# Mutating a helical minibinder against Vibrio immunity protein 26

The starting design is a 94-residue minibinder that lays its second and third helices, and the acidic loop between them, against immunity protein 26 from Vibrio.

Target sequence: MSRNWKPGNIVEIPLKNGIYAYGVIIESPLIAFSTLYFSEPQTEFDTLFNELSFKIWVMKHAISKRHWKVVGHIDVDIEKPVFYKFDLIPKRYSHYFDDQEVESSLDECIGLECAAVWDPEHVEERLFAVNLGKESIWEKSLRAENRA

Starting design: NEERKRRKLRKLLEKFKRLYEELQRAIKKGASTEEIRKLLRKLDKVSNKILRFIRHFDDDDDDDDDDEERKLLKKFFEYQALLQKLAPEIEARQ

Every structure and effect on binding described here is computed, not measured. Mutated positions are the binder's, and residues written like W57 are the target's unless marked otherwise.

Helix 2 runs from L88 and I89 past W57 to V117. Helix 3 crosses M59 and H61 and covers a patch formed by W118, H122, W138 and L142. Each design is made from the template, meaning the best design so far.

## 1. Positions 37, 57 and 61

The mutations are R to H at position 37, in helix 2 against I89; F to Y at loop position 57, whose backbone hydrogen-bonds to K60; and D to N at position 61, which grazes N4. They are predicted to be tolerated, and the template stays. The I89 and K60 contacts survive, as a backbone bond needs no particular side chain.

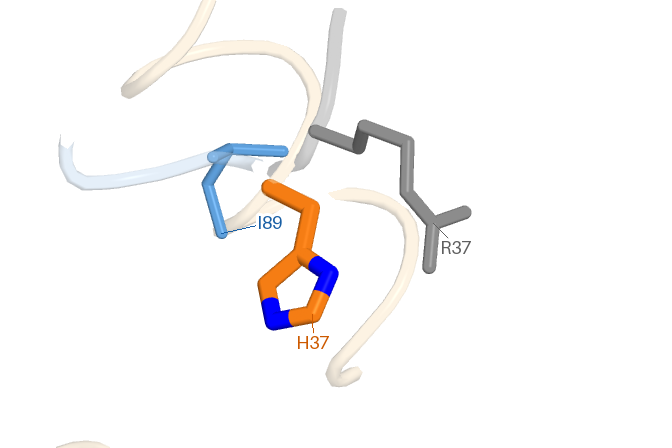
R to H at position 37 beside I89, with the old side chain gray, the new one orange and the target blue. In every panel, a dashed line is a polar contact in that particular model; the discussion ignores those that don't recur across predictions.

## 2. Positions 40, 81 and 84

L to F at position 40 alters helix 2's contact with L88 and I89. In helix 3, A to G at position 81 faces W138 and L142, and Q to F at position 84 faces R147. The combination is expected to hurt greatly and is dropped. No reliable binding arrangement emerges. Glycine may cost packing and helix stability, but no mutation is isolated.

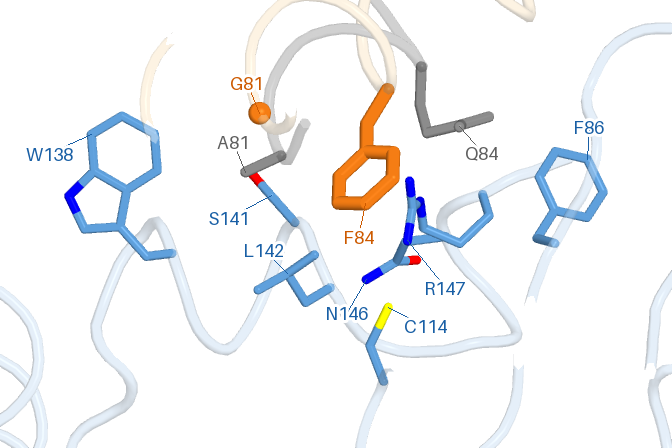
Q to F at position 84 and A to G at position 81, overlaid on the template's pose near W138, L142 and R147.

## 3. Positions 65, 77 and 78

This design has D to G at loop position 65, which skims S64 and R66; F to M at position 77, against W118, H122, W138 and L142; and E to F at position 78, which touches W138 and hydrogen-bonds to H122. It is predicted to be severely damaging and is discarded. The binder cannot be placed confidently, perhaps because helix 3 no longer fits the aromatic patch.

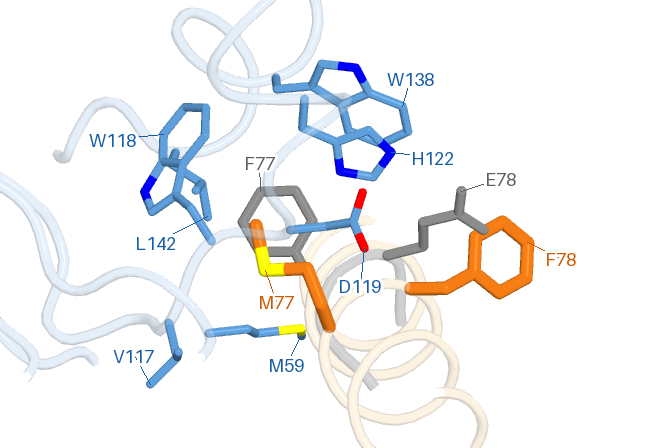
F to M at position 77 and E to F at position 78, with W118, H122, W138 and L142.

## 4. Positions 55, 70 and 84

R to V at position 55 removes a helix 2 arginine that touches P29 and W57 and bonds to Y96 and D99. R to L at position 70, beside H61, R66 and H67, and Q to E at position 84, against R147, accompany it. Little change is expected, so the template stands. Valine keeps only the packing, leucine keeps H61, and glutamate forms a salt bridge with R147. Gains and losses may cancel.

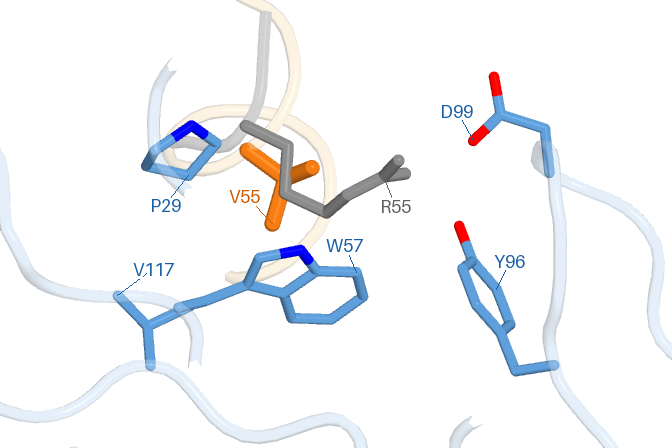
R to V at position 55, with P29, W57, Y96 and D99.

## 5. Position 55

R to I at position 55 replaces the same arginine alone, with its Y96 hydrogen bond and D99 salt bridge. The mutation is predicted to be advantageous and enters the template. Isoleucine loses both bonds but still rests on P29 and W57, while binder Q84 gains a hydrogen bond to S141. A hydrophobic side chain probably suits these rings better than a charged one.

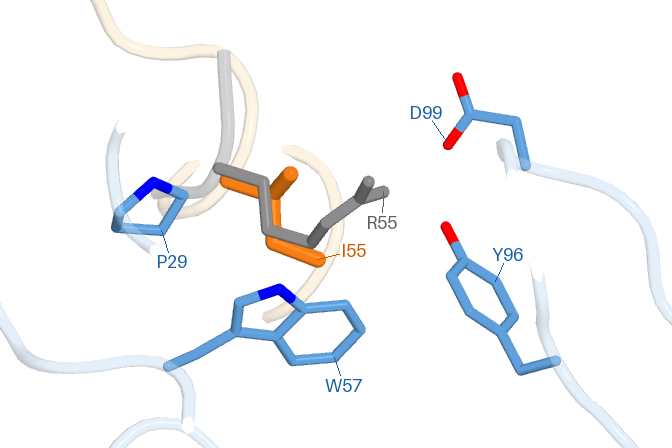
R to I at position 55, with P29, W57, Y96 and D99.

## 6. Position 77

F to R at position 77 replaces the ring lying on W118, H122, W138 and L142. This is expected to hurt badly and is not kept. Arginine only brushes M59, D119 and H122, and its binder neighbours lose contacts with H122 and R147. The phenylalanine apparently anchors helix 3 on a patch ill suited to a charge.

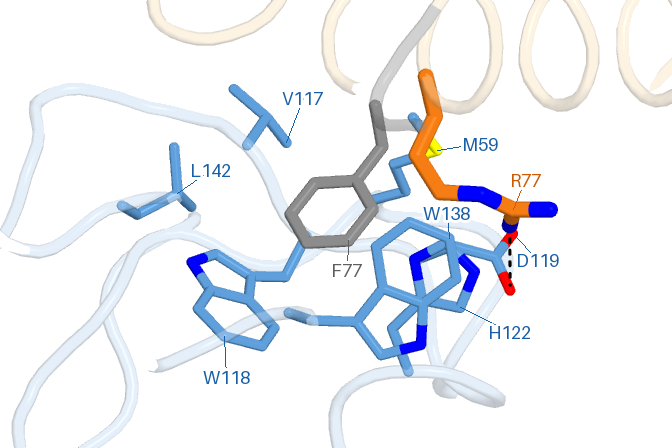
F to R at position 77, with W118, H122, W138 and L142.

## 7. Position 62

D to S at position 62 changes a loop residue with no lasting target contact. The prediction is neutral, leaving the template unchanged. Serine finds no partner either, which likely explains the indifference.

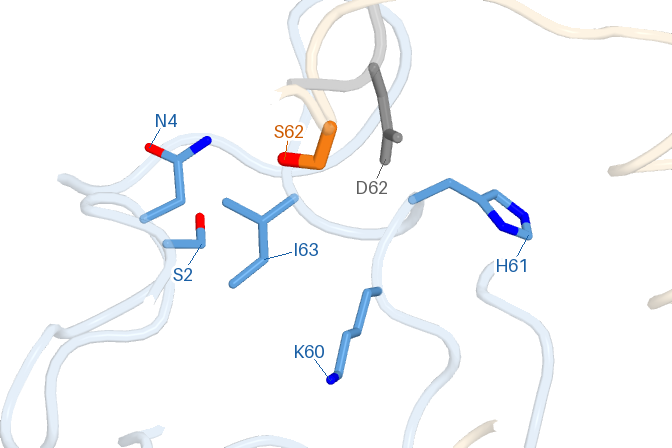
D to S at position 62, with S2, N4 and K60.

## 8. Position 78

E to Q at position 78 neutralizes the glutamate that touches W138 and hydrogen-bonds to H122. It is predicted to be tolerated but is not adopted. Glutamine packs against both rings without the bond, suggesting that the bond is dispensable.

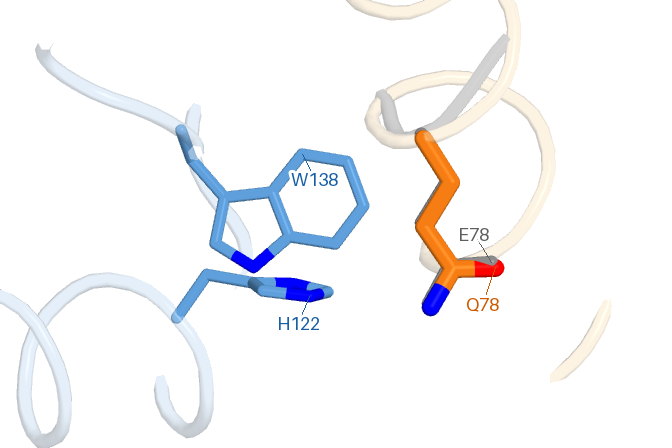
E to Q at position 78, with H122 and W138.

## 9. Positions 44, 58 and 91

D to E at position 44 lengthens a helix 2 acid that lies near D87 and bonds to the L88 and I89 backbone. With it come D to P at loop position 58, against M1, and E to D at position 91, paired with K91. The set is expected neither to help nor to hurt, and the template remains. Position 44 loses its backbone bonds, proline shifts to K60, and the salt bridge persists. The lost bonds seem to contribute little.

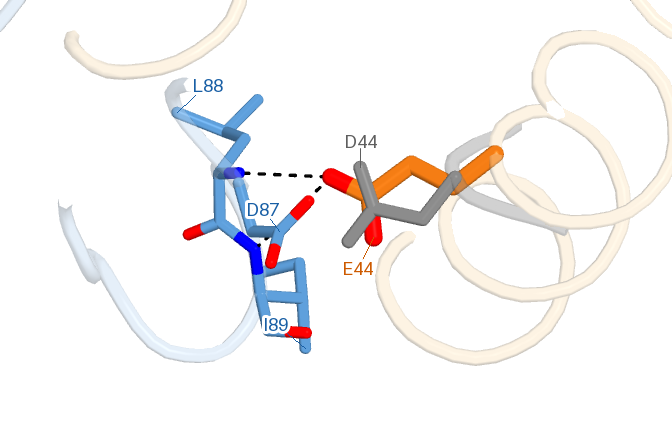
D to E at position 44, with D87, L88 and I89.

## 10. Positions 40, 60 and 77

L to F at position 40, on L88 and I89, joins D to A at loop position 60, grazing M1 and S2, and F to N at position 77, on the aromatic patch. Predicted to be very damaging, the design is set aside. Positions 40 and 60 keep their contacts, whereas asparagine trades the patch for a hydrogen bond to the V117 backbone. That lost packing is the likeliest cause.

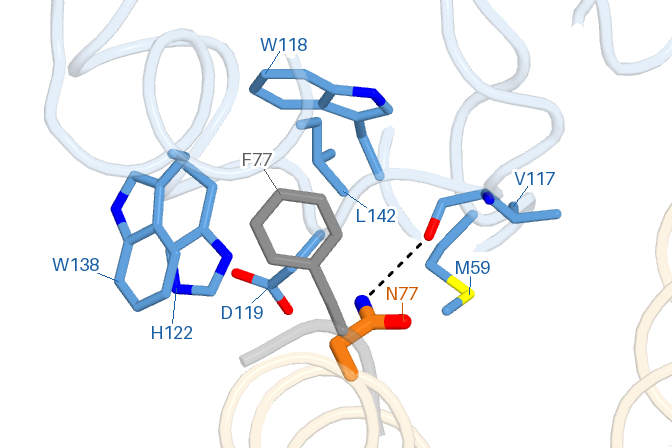
F to N at position 77, with V117, W118, H122 and W138.

## 11. Position 40

L to E at position 40 puts a charge where leucine meets L88 and I89. It is predicted to be tolerated, without displacing the template. Glutamate touches both residues and binder L43 now reaches L88. The site may be open enough to leave the carboxylate in water.

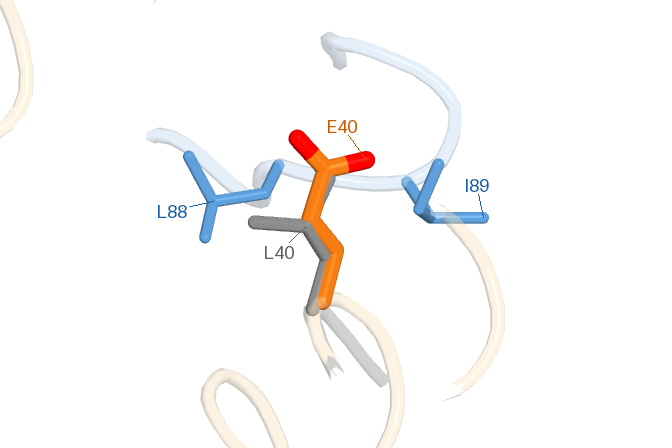
L to E at position 40, with L88 and I89.

## 12. Position 67

D to E at position 67 extends the salt-bridge partner of R66, early in helix 3. No real effect is expected, and the template holds. The bridge disappears while binder D65 comes against R66, possibly compensating.

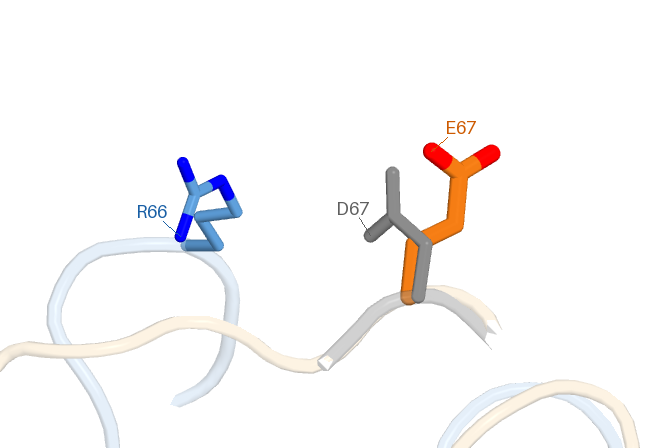
D to E at position 67, with R66.

## 13. Positions 44, 59 and 74

The mutations are D to E at position 44, beside D87, L88 and I89; D to Q at loop position 59, skimming S2; and K to Q at position 74, in helix 3 against D119 and H122. Together they are predicted to be tolerated but are not retained. Position 74 adds a hydrogen bond to D119, while position 44 keeps its backbone bonds and its like-charged neighbour. These polar exchanges appear roughly equivalent.

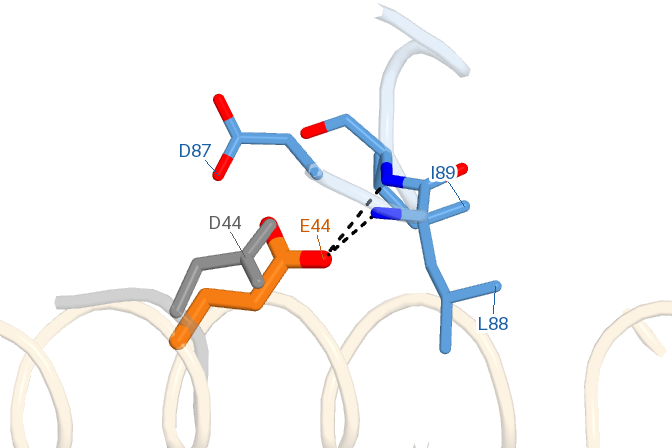
D to E at position 44 beside D87, L88 and I89.

## 14. Positions 40, 51 and 70

This design combines L to F at position 40, on L88 and I89; L to F at position 51, in helix 2 on W57 and A115; and R to K at position 70, which touches H61, bonds to H67 and lies near R66. It is expected to help and becomes the template.

Binder F51 additionally reaches Y96 and V117, and position 40 keeps its partners. Lysine retains H61, giving up both the H67 bond and the closeness to positive R66. Broader aromatic packing and less repulsion are plausible reasons, though no single mutation can be credited.

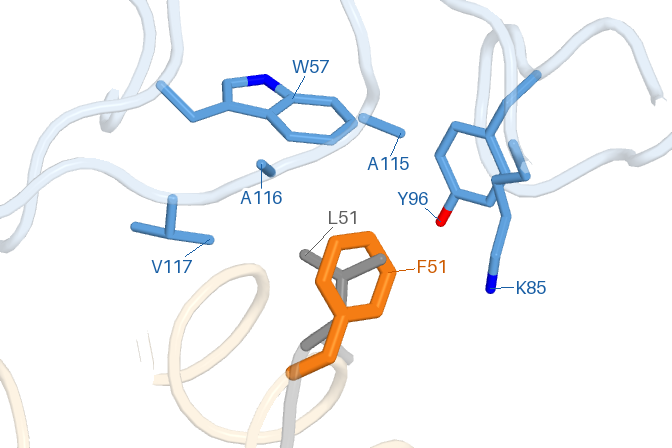
L to F at position 51, with W57, Y96, A115 and V117.

## 15. Positions 44, 54 and 70

D to E at position 44, now without a stable partner, accompanies I to E at position 54, in helix 2 on V117, and K to N at position 70, on H61. The result is predicted to be severely damaging and is rejected. No dependable pose is found. Burying a charge against V117 is the main suspect, although position 70 may contribute.

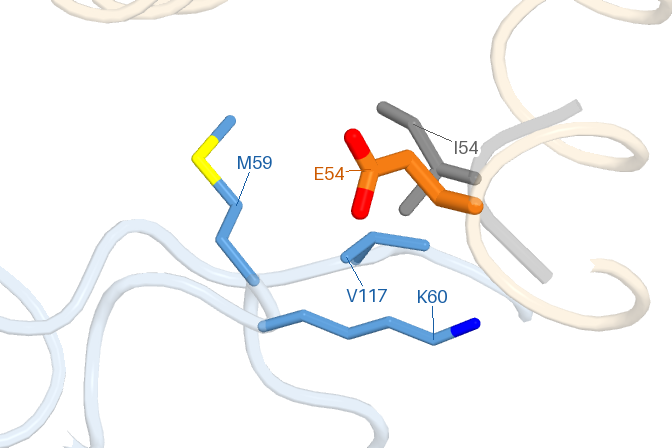
I to E at position 54, with M59, K60 and V117.

## 16. Position 84

Q to P at position 84 removes a glutamine that hydrogen-bonds to S141, N146 and R147. It is expected to hurt, so glutamine stays. Proline touches N146 and R147 without those bonds, and binder E78 and A81 lose hydrogen bonds too. Proline probably distorts helix 3.

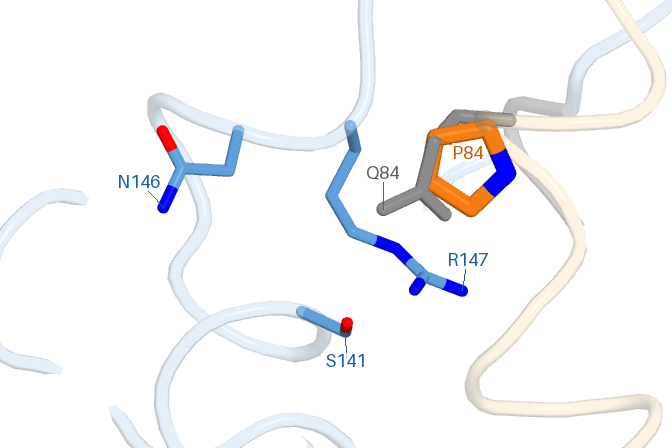
Q to P at position 84, with S141, N146 and R147.

## 17. Position 87

A to V at position 87 enlarges a helix 3 residue that just reaches L88 and K91. The mutation is predicted to be damaging and is left out. Valine packs against L88, but binder A81 and Q84 lose their bonds to S141. The branched side chain may nudge the helix out of place.

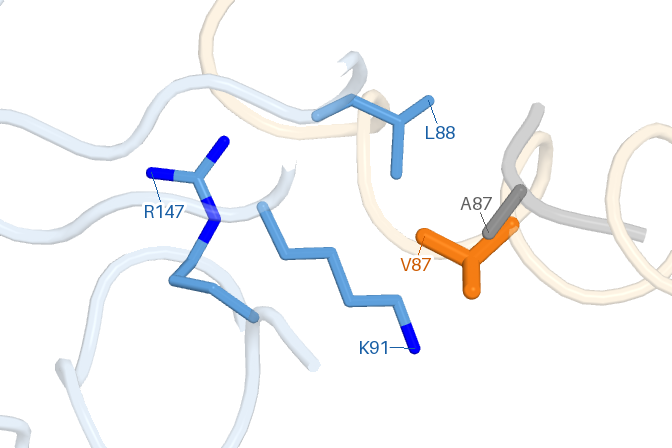
A to V at position 87, with L88, K91 and R147.

## 18. Position 55

I to M at position 55 replaces the isoleucine now resting on W57 and V117. It is predicted to be tolerated, and isoleucine remains. Methionine adds P29, but binder F51 loses A115 and binder Q80 loses its bond to V117, perhaps an even trade.

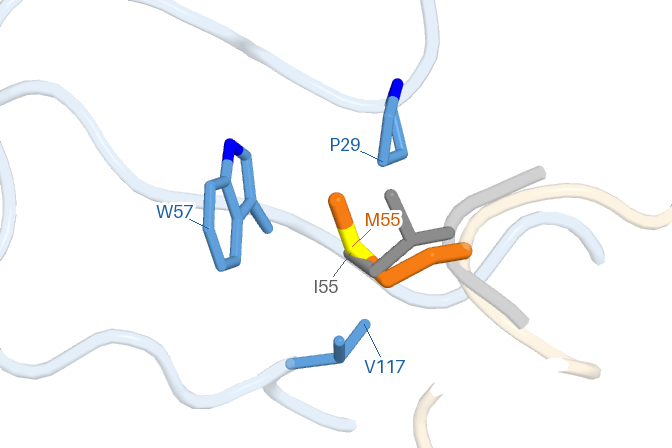
I to M at position 55, with P29, W57 and V117.

## What the predictions favor

The best design is design 14, predicted to bind better than the start and modelled with a confident interface. It carries L to F at positions 40 and 51, R to I at position 55, and R to K at position 70.

Final design: NEERKRRKLRKLLEKFKRLYEELQRAIKKGASTEEIRKLFRKLDKVSNKIFRFIIHFDDDDDDDDDDEEKKLLKKFFEYQALLQKLAPEIEARQ

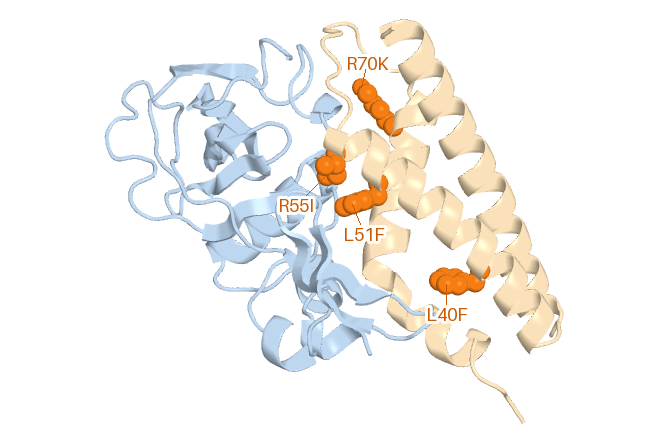
The final complex, with the target pale blue, the binder pale orange and side chains that differ from the start as orange spheres.

The predictions most clearly favor phenylalanine at position 77, against W118, H122, W138 and L142. They also favor a hydrophobic face on helix 2 over W57 and V117: isoleucine or methionine at 55 and, judging only from combined mutations, phenylalanine at 51 and isoleucine at 54. Further along helix 3, they favor alanine at 87, probably alanine at 81, and a polar residue at 84 that can bond to R147.

Position 40 accepts varied side chains, and several polar and loop contacts appear dispensable. The changes to avoid are polar or charged residues at 77, proline at 84, valine at 87 and, less certainly, a charge at 54 or glycine at 81.